The starting design is a nanobody directed at a response regulator transcription factor from Clostridium porci.

Target: MRVKNEIVISIPGLDMYPERRKIFCNGQKIFLTVKEYELLYLLSANPGKVMTYEQMYENVWKDYAQNIRNSTISYHVNNLKKKISFVLPAALFEIRCVREVGYCLEVNSK

Starting design: QVQLVESGGGLVQPGGSLRLSCAASGFSLSTYNSAWFRQAPGKEREGVSWLHRNGYVKTYVDSVKDRFTISRHNANNTVYLQMNMLKPEDTAIYYCAATKRGGINLRPSEYDYWGQGTQVTVSS

Predicted structure:
Amino acid sequence: MRVKNEIVISIPGLDMYPERRKIFCNGQKIFLTVKEYELLYLLSANPGKVMTYEQMYENVWKDYAQNIRNSTISYHVNNLKKKISFVLPAALFEIRCVREVGYCLEVNSK
Amino acid sequence: QVQLVESGGGLVQPGGSLRLSCAASGFSLSTYNSAWFRQAPGKEREGVSWLHRNGYVKTYVDSVKDRFTISRHNANNTVYLQMNMLKPEDTAIYYCAATKRGGINLRPSEYDYWGQGTQVTVSS
């Protein structure tokens, strides 16, 4: 049985409950697929750092030896971004595509 | 020489607020992950909150979420814990700690530097 003191990961506008795989944007619960969640977690744990497609595959799919298409990552990231922007259109962070390299989560100060 | 010094503890009524400070010297907190731990009498030291070296990614144990806020002020090389809506069960010695190890981590054995602690007592 899990202890009641679960860890919450917070960035501006976003609370993540990793043990329950729950996400709240601006206090509103949103539902992500497993891959969308794991990509968001990876990016939010490495803010300001460009995560390469290979790093994203290694950390999320755990299948480093297979040919994995960048378009698969882009598909999941785009769906993730749509779900977040619907609930949090004025987010203080953005998930930015770095052309032909990967993605970066940046926290914008206002 | 690396040093962490906590301050800001004290006696406060339930529902009150305190702000703990942890001033670092000998290194920049912007190159370390920081955390607050606490230890109540007869209990093990437990993690409370963690702050990534970038200053933006944070963690909290669920029991303090929305009541405690971890932050850092780079100009004075100090990490803070703002504690609101304090409860008697928050009574403990609070410790500041820092580590170069990556990842979210609230295990005391993974921390390289520690302060001496500051007492927080929440009582009527």

Numbering runs sequentially along each chain, not by an antibody scheme. Every structure and outcome here is computed, and nothing has been measured.

The binder lies along the edge of a target strand, its K58, Y60 and D62 making backbone hydrogen bonds with the target's S10, V8 and E6. Its CDR2 also covers the target's I11, P47 and V107, its CDR3 reaches I7 and I9, and its framework K65 forms a salt bridge with the target's D15. Each step makes substitutions in the parent, the best binder so far.

## Step 1

Problem: In CDR2, Y56 rests on the target's V107, and V57 on its I11 and P47. What does Y56R/V57L do?

Solution: It comes out behind in the prediction, with no reliable pose. A charge or a longer branch may suit this nonpolar patch poorly, but the two effects cannot be separated.

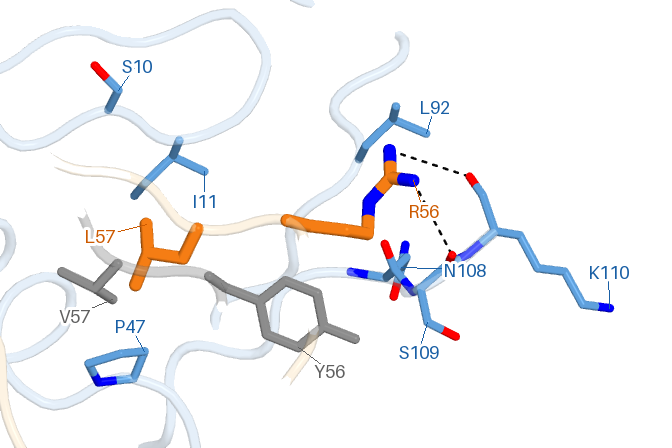
Y56R/V57L near the target's I11, P47 and L92, with old side chains gray, new ones orange and target residues blue. The close-ups each come from a single predicted structure, whose polar contacts are dashed; only those that persist from model to model count as bonds in the text.

## Step 2

Problem: I104, in CDR3, lies against the target's I9. How does I104M compare?

Solution: The variant comes out ahead and becomes the parent. M104 contacts the target's I7 and A45 and makes a backbone hydrogen bond with A45. Unbranched methionine may let the loop settle against that helix. Elsewhere, Y56 gains the target's P12 and K65 its Y17, though D62 nears the like-charged E19.

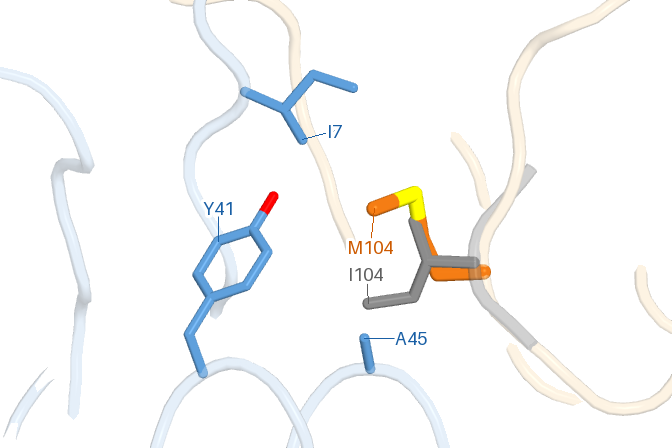
I104M by the target's I7, Y41 and A45, with the old binder laid onto the new pose.

## Step 3

Problem: H52, in CDR2, sits on the target's P47 and hydrogen-bonds to its backbone. What follows from H52I?

Solution: The prediction puts it far behind and finds no dependable pose. Isoleucine has neither a flat ring nor a side-chain hydrogen-bond donor, and either loss could matter.

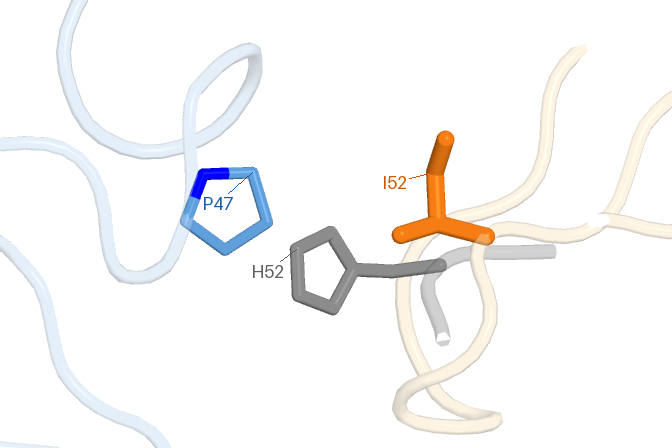
H52I beside the target's P47.

## Step 4

Problem: H52 still meets the target's P47, while Y56 touches its P12, V107 and S109. How does H52Y/Y56M fare?

Solution: This pair comes out far ahead, and both substitutions are carried forward. Y52 preserves the packing and hydrogen bond at P47, and M56 keeps P12 and V107 but leaves S109. A larger ring and a flexible nonpolar neighbor may fit better together, though the similar contacts hardly explain so large a gain.

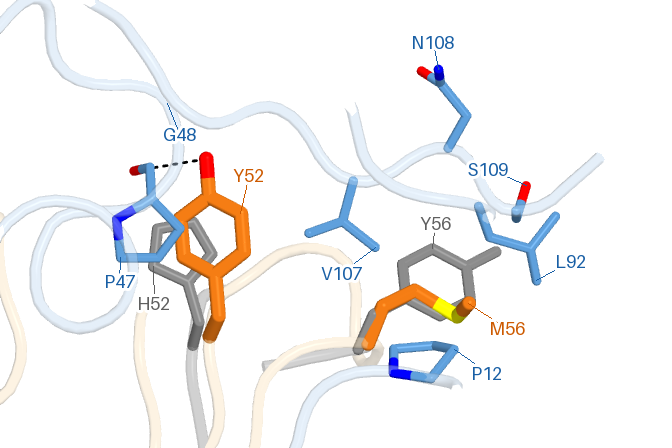
H52Y/Y56M among the target's P12, P47, V107 and S109.

## Step 5

Problem: Y52 lies on and hydrogen-bonds to the target's P47, and V57 touches its I11, P47 and V107. What about Y52A/V57I?

Solution: It falls far behind, and its placement is uncertain. Alanine removes the ring and isoleucine may crowd the patch, so either could be responsible.

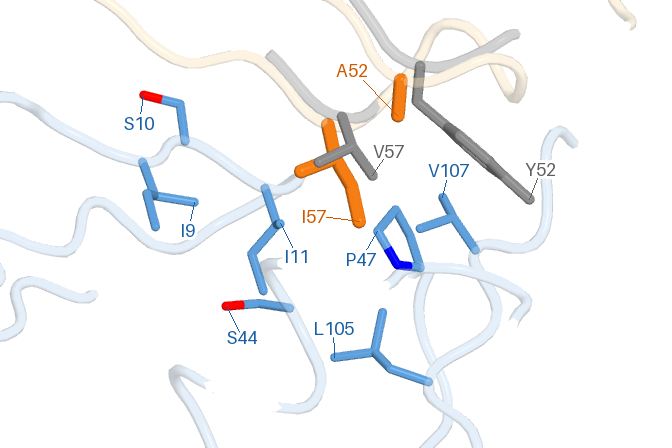
Y52A/V57I near the target's I11, P47 and V107.

## Step 6

Problem: In CDR3, G102 has no lasting target contact and G103 grazes the target's A45 and N46. What is the effect of G102D/G103R?

Solution: The parent stays far ahead, and the variant has no trustworthy pose. The loop may need glycine's backbone freedom, or lack room for charged side chains.

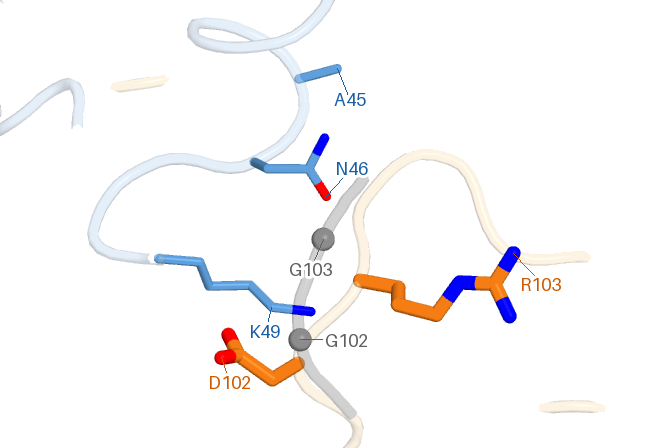
G102D/G103R by the target's A45, N46 and K49.

## Step 7

Problem: G103 only brushes the target's A45 and N46. Where does G103N land?

Solution: It comes out behind. N103 hydrogen-bonds to the target's N46 and touches K49, but other binder residues shift: M104 trades the target's I7 for P47, W50 does the reverse, and N105 reaches I7. The new bond apparently does not repay the rearranged packing.

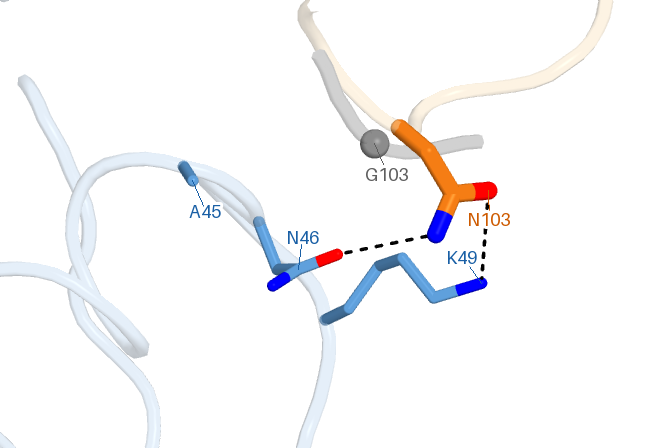
G103N with the target's A45, N46 and K49.

## Step 8

Problem: Y52 is hydrogen-bonded and packed against the target's P47, with G103 skimming its A45 and N46. How does Y52Q/G103K do?

Solution: Far behind is where the prediction leaves it, without a settled pose. Glutamine can donate a hydrogen bond but has no ring, and lysine may disturb CDR3. Their shares are unknown.

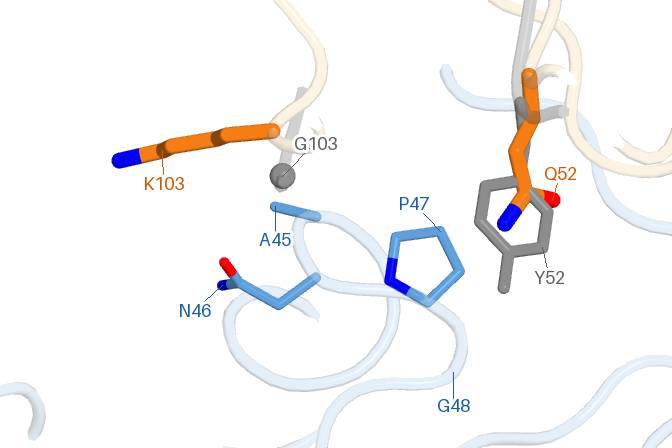
Y52Q/G103K near the target's A45, N46 and P47.

## Step 9

Problem: K58, in CDR2, pairs through its backbone with the target's S10, and G103 lightly touches A45 and N46. What comes of K58M/G103A?

Solution: The variant comes out far behind and cannot be placed reliably. Methionine could in principle keep the backbone bond, so the cause may be the lost charge, the lost glycine or both.

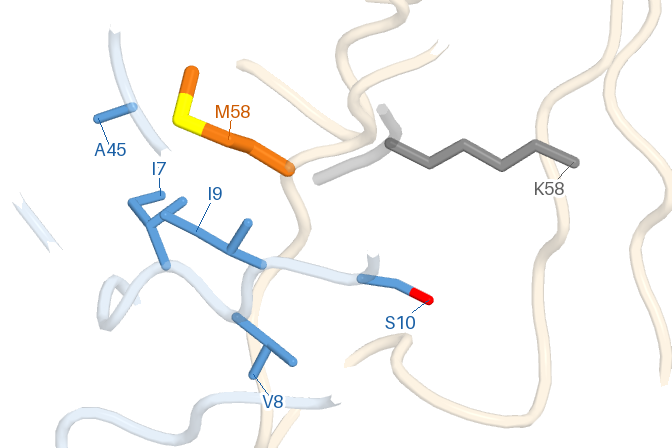
K58M near the target's V8, I9 and S10, with the variant laid onto the parent's pose.

## Step 10

Problem: M104 contacts the target's I7 and A45 and has a backbone hydrogen bond to A45. What happens with M104W?

Solution: It ends up far behind. W104 retains those contacts, while the binder's D62 stops packing against the target's E6. The bulky ring may nudge the binder out of position, but the contacts explain little of the drop.

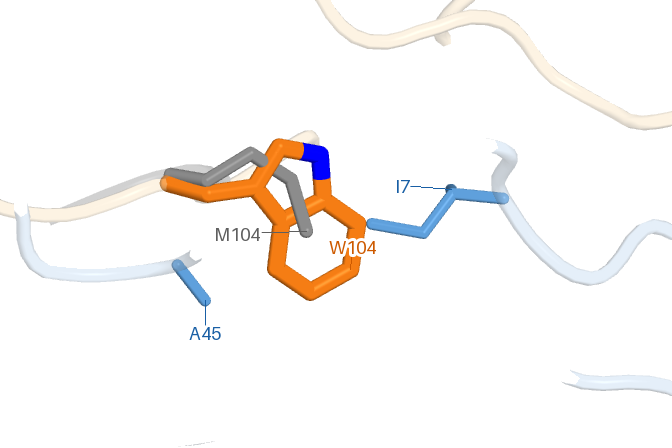
M104W against the target's I7 and A45.

## Step 11

Problem: K58 makes its backbone hydrogen bond with the target's S10. How does K58R compare?

Solution: The prediction places it far behind, with no credible pose. Arginine keeps the charge and the same backbone groups, so the contacts offer no explanation. Lysine's slimmer shape may matter.

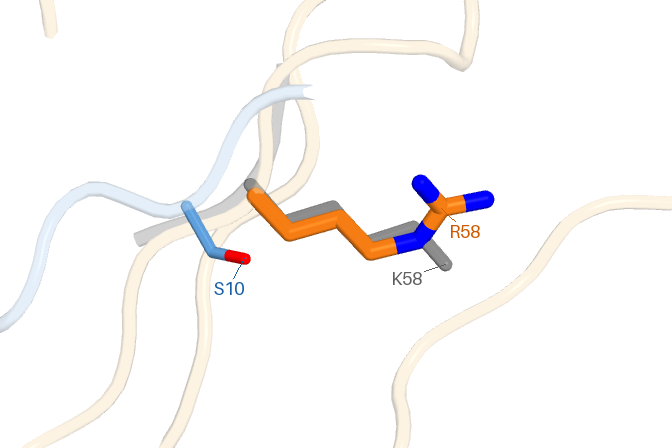
K58R beside the target's S10.

## Step 12

Problem: Y52 packs against and hydrogen-bonds to the target's P47, and G103 just reaches its A45 and N46. What does Y52H/G103V give?

Solution: It comes out far behind, its pose unresolved. Histidine made both P47 contacts in earlier parents, which casts suspicion on the branched valine, though neither substitution is tested alone here.

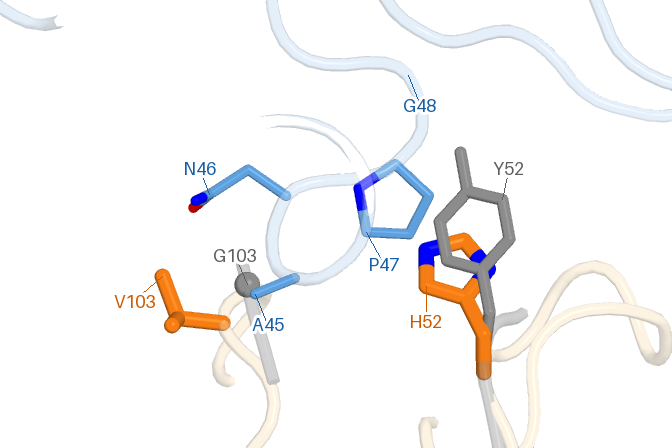
Y52H/G103V by the target's A45, N46 and P47.

## Step 13

Problem: V57 sits among the target's I11, P47 and V107, and G103 grazes its A45 and N46. How does V57Y/G103R fare?

Solution: This variant trails the parent by a wide margin and has no firm pose. Both substitutions add considerable bulk, and either site may lack the space.

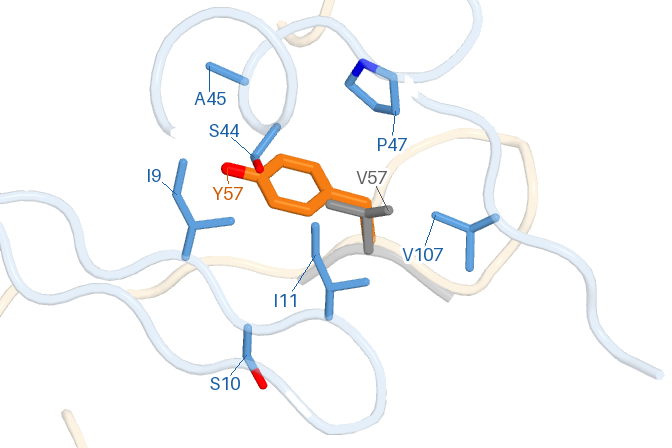
V57Y near the target's I11, P47 and V107, with the variant laid onto the parent's pose.

## Step 14

Problem: Y52 has its packing and hydrogen bond at the target's P47, while N54, also in CDR2, brushes V107. What about Y52E/N54T?

Solution: It comes out far behind. E52 still touches P47 but loses the hydrogen bond, and T54 has no lasting contact. The binder's D62 gains a salt bridge with the target's R20, and S63 gains hydrogen bonds to N5. A carboxylate beside proline is a plausible liability, although N54T may contribute.

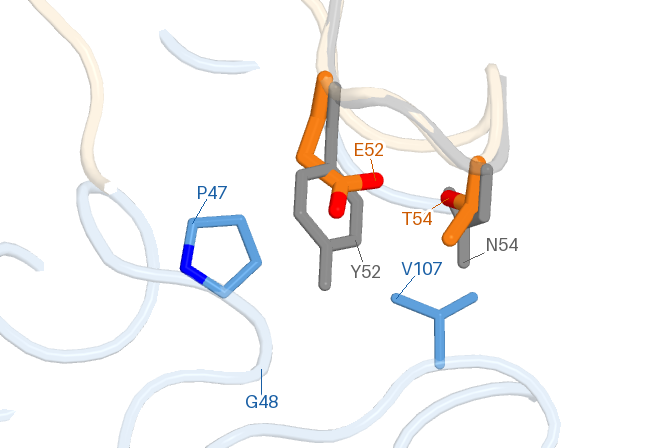
Y52E/N54T with the target's P47, G48 and V107.

## Step 15

Problem: M56 lies on the target's P12 and V107, and K58 pairs with the backbone of S10. What follows from M56Y/K58G?

Solution: The pair lands far behind, with no dependable placement. Glycine could loosen the paired strand, and tyrosine could fit poorly in this parent.

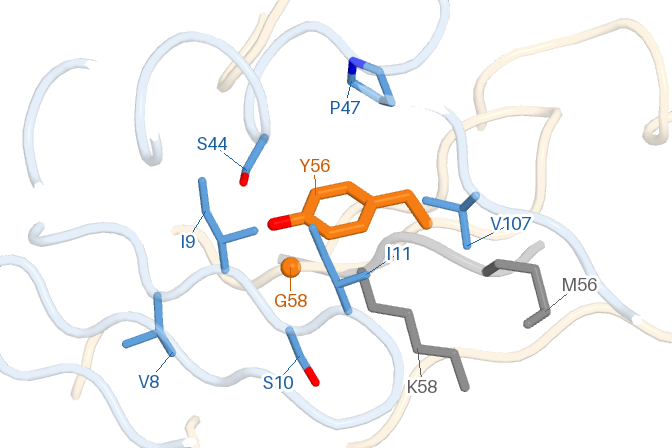
M56Y/K58G near the target's S10, I11 and V107, with the variant laid onto the parent's pose.

## Step 16

Problem: M56 covers the target's P12 and V107. What does M56Y do by itself?

Solution: It too comes out far behind and lacks a reliable pose. H52Y alone therefore does not deliver the gain of step 4. Since Y56 was accommodated alongside H52, two tyrosines may crowd CDR2 where a flexible methionine fits.

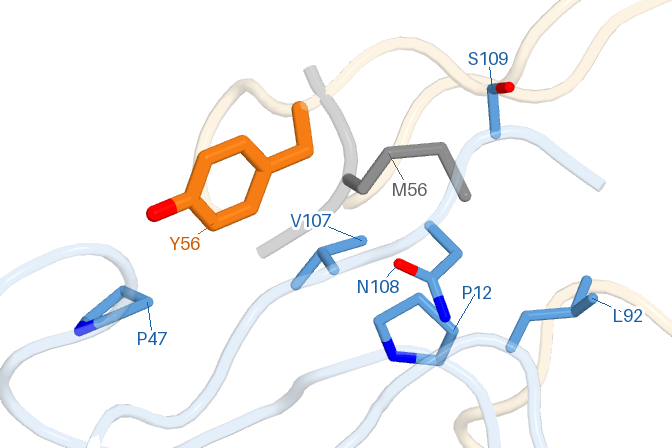
M56Y among the target's P12, L92 and V107.

## Step 17

Problem: In CDR2, N54 skims the target's V107 and T59 rests on its I7 and I9. How does N54L/T59A compare?

Solution: It comes out ahead in the prediction, and both substitutions are kept. L54 has no lasting target contact, and A59 only brushes I7, V8 and I9. However, the binder's M56 gains the target's L92, M104 gains I9, and L106 gains I7. The smaller alanine may let these side chains close in, but neither substitution can be credited alone.

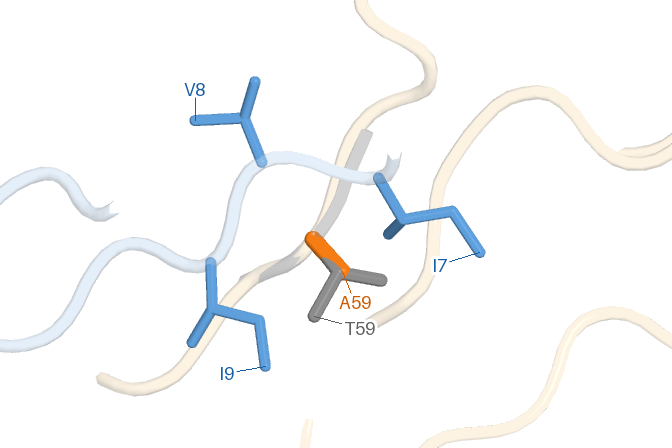
T59A by the target's I7, V8 and I9.

## What the target wants

The best design carries H52Y/N54L/Y56M/T59A/I104M. It comes out far ahead of the start, and its interface is predicted with confidence.

Final design: QVQLVESGGGLVQPGGSLRLSCAASGFSLSTYNSAWFRQAPGKEREGVSWLYRLGMVKAYVDSVKDRFTISRHNANNTVYLQMNMLKPEDTAIYYCAATKRGGMNLRPSEYDYWGQGTQVTVSS

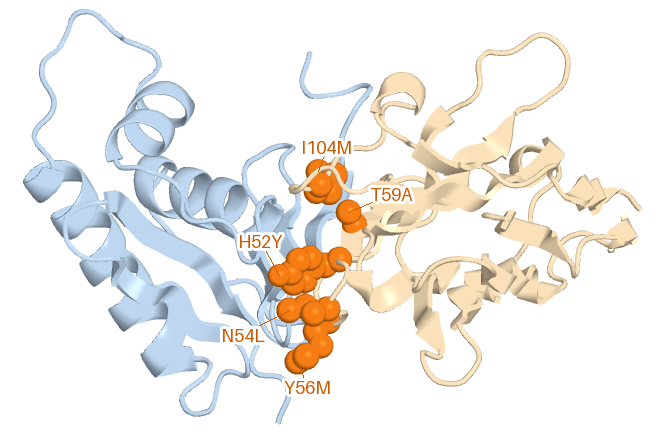
The whole final complex, with the target pale blue, the binder pale orange and the side chains that differ from the start as orange spheres.

The predictions favor a binder that pairs with the target's strand edge, using the backbone of K58, Y60 and D62 against S10, V8 and E6. The binder's K65 adds a salt bridge to D15 and packing on V8 and Y17.

Around this, they favor well-fitted nonpolar side chains. The binder's W50 and Y52 set aromatic rings on the target's P47, and the final design does without Y52's earlier hydrogen bond. Compact V57 covers I11 and P47, and flexible M56 spans P12, L92 and V107. In CDR3, M104 lies on I7, I9 and A45 and bonds to the A45 backbone, with L106 also on I7. Alanine at 59 is favored together with leucine at 54.

The predictions disfavor tryptophan at binder position 104 and tyrosine at 56 alongside Y52. Every variant that loses the ring at 52, enlarges V57, or replaces K58 or G103 also comes out behind, though many of these carry a second substitution, and V57 is never changed alone.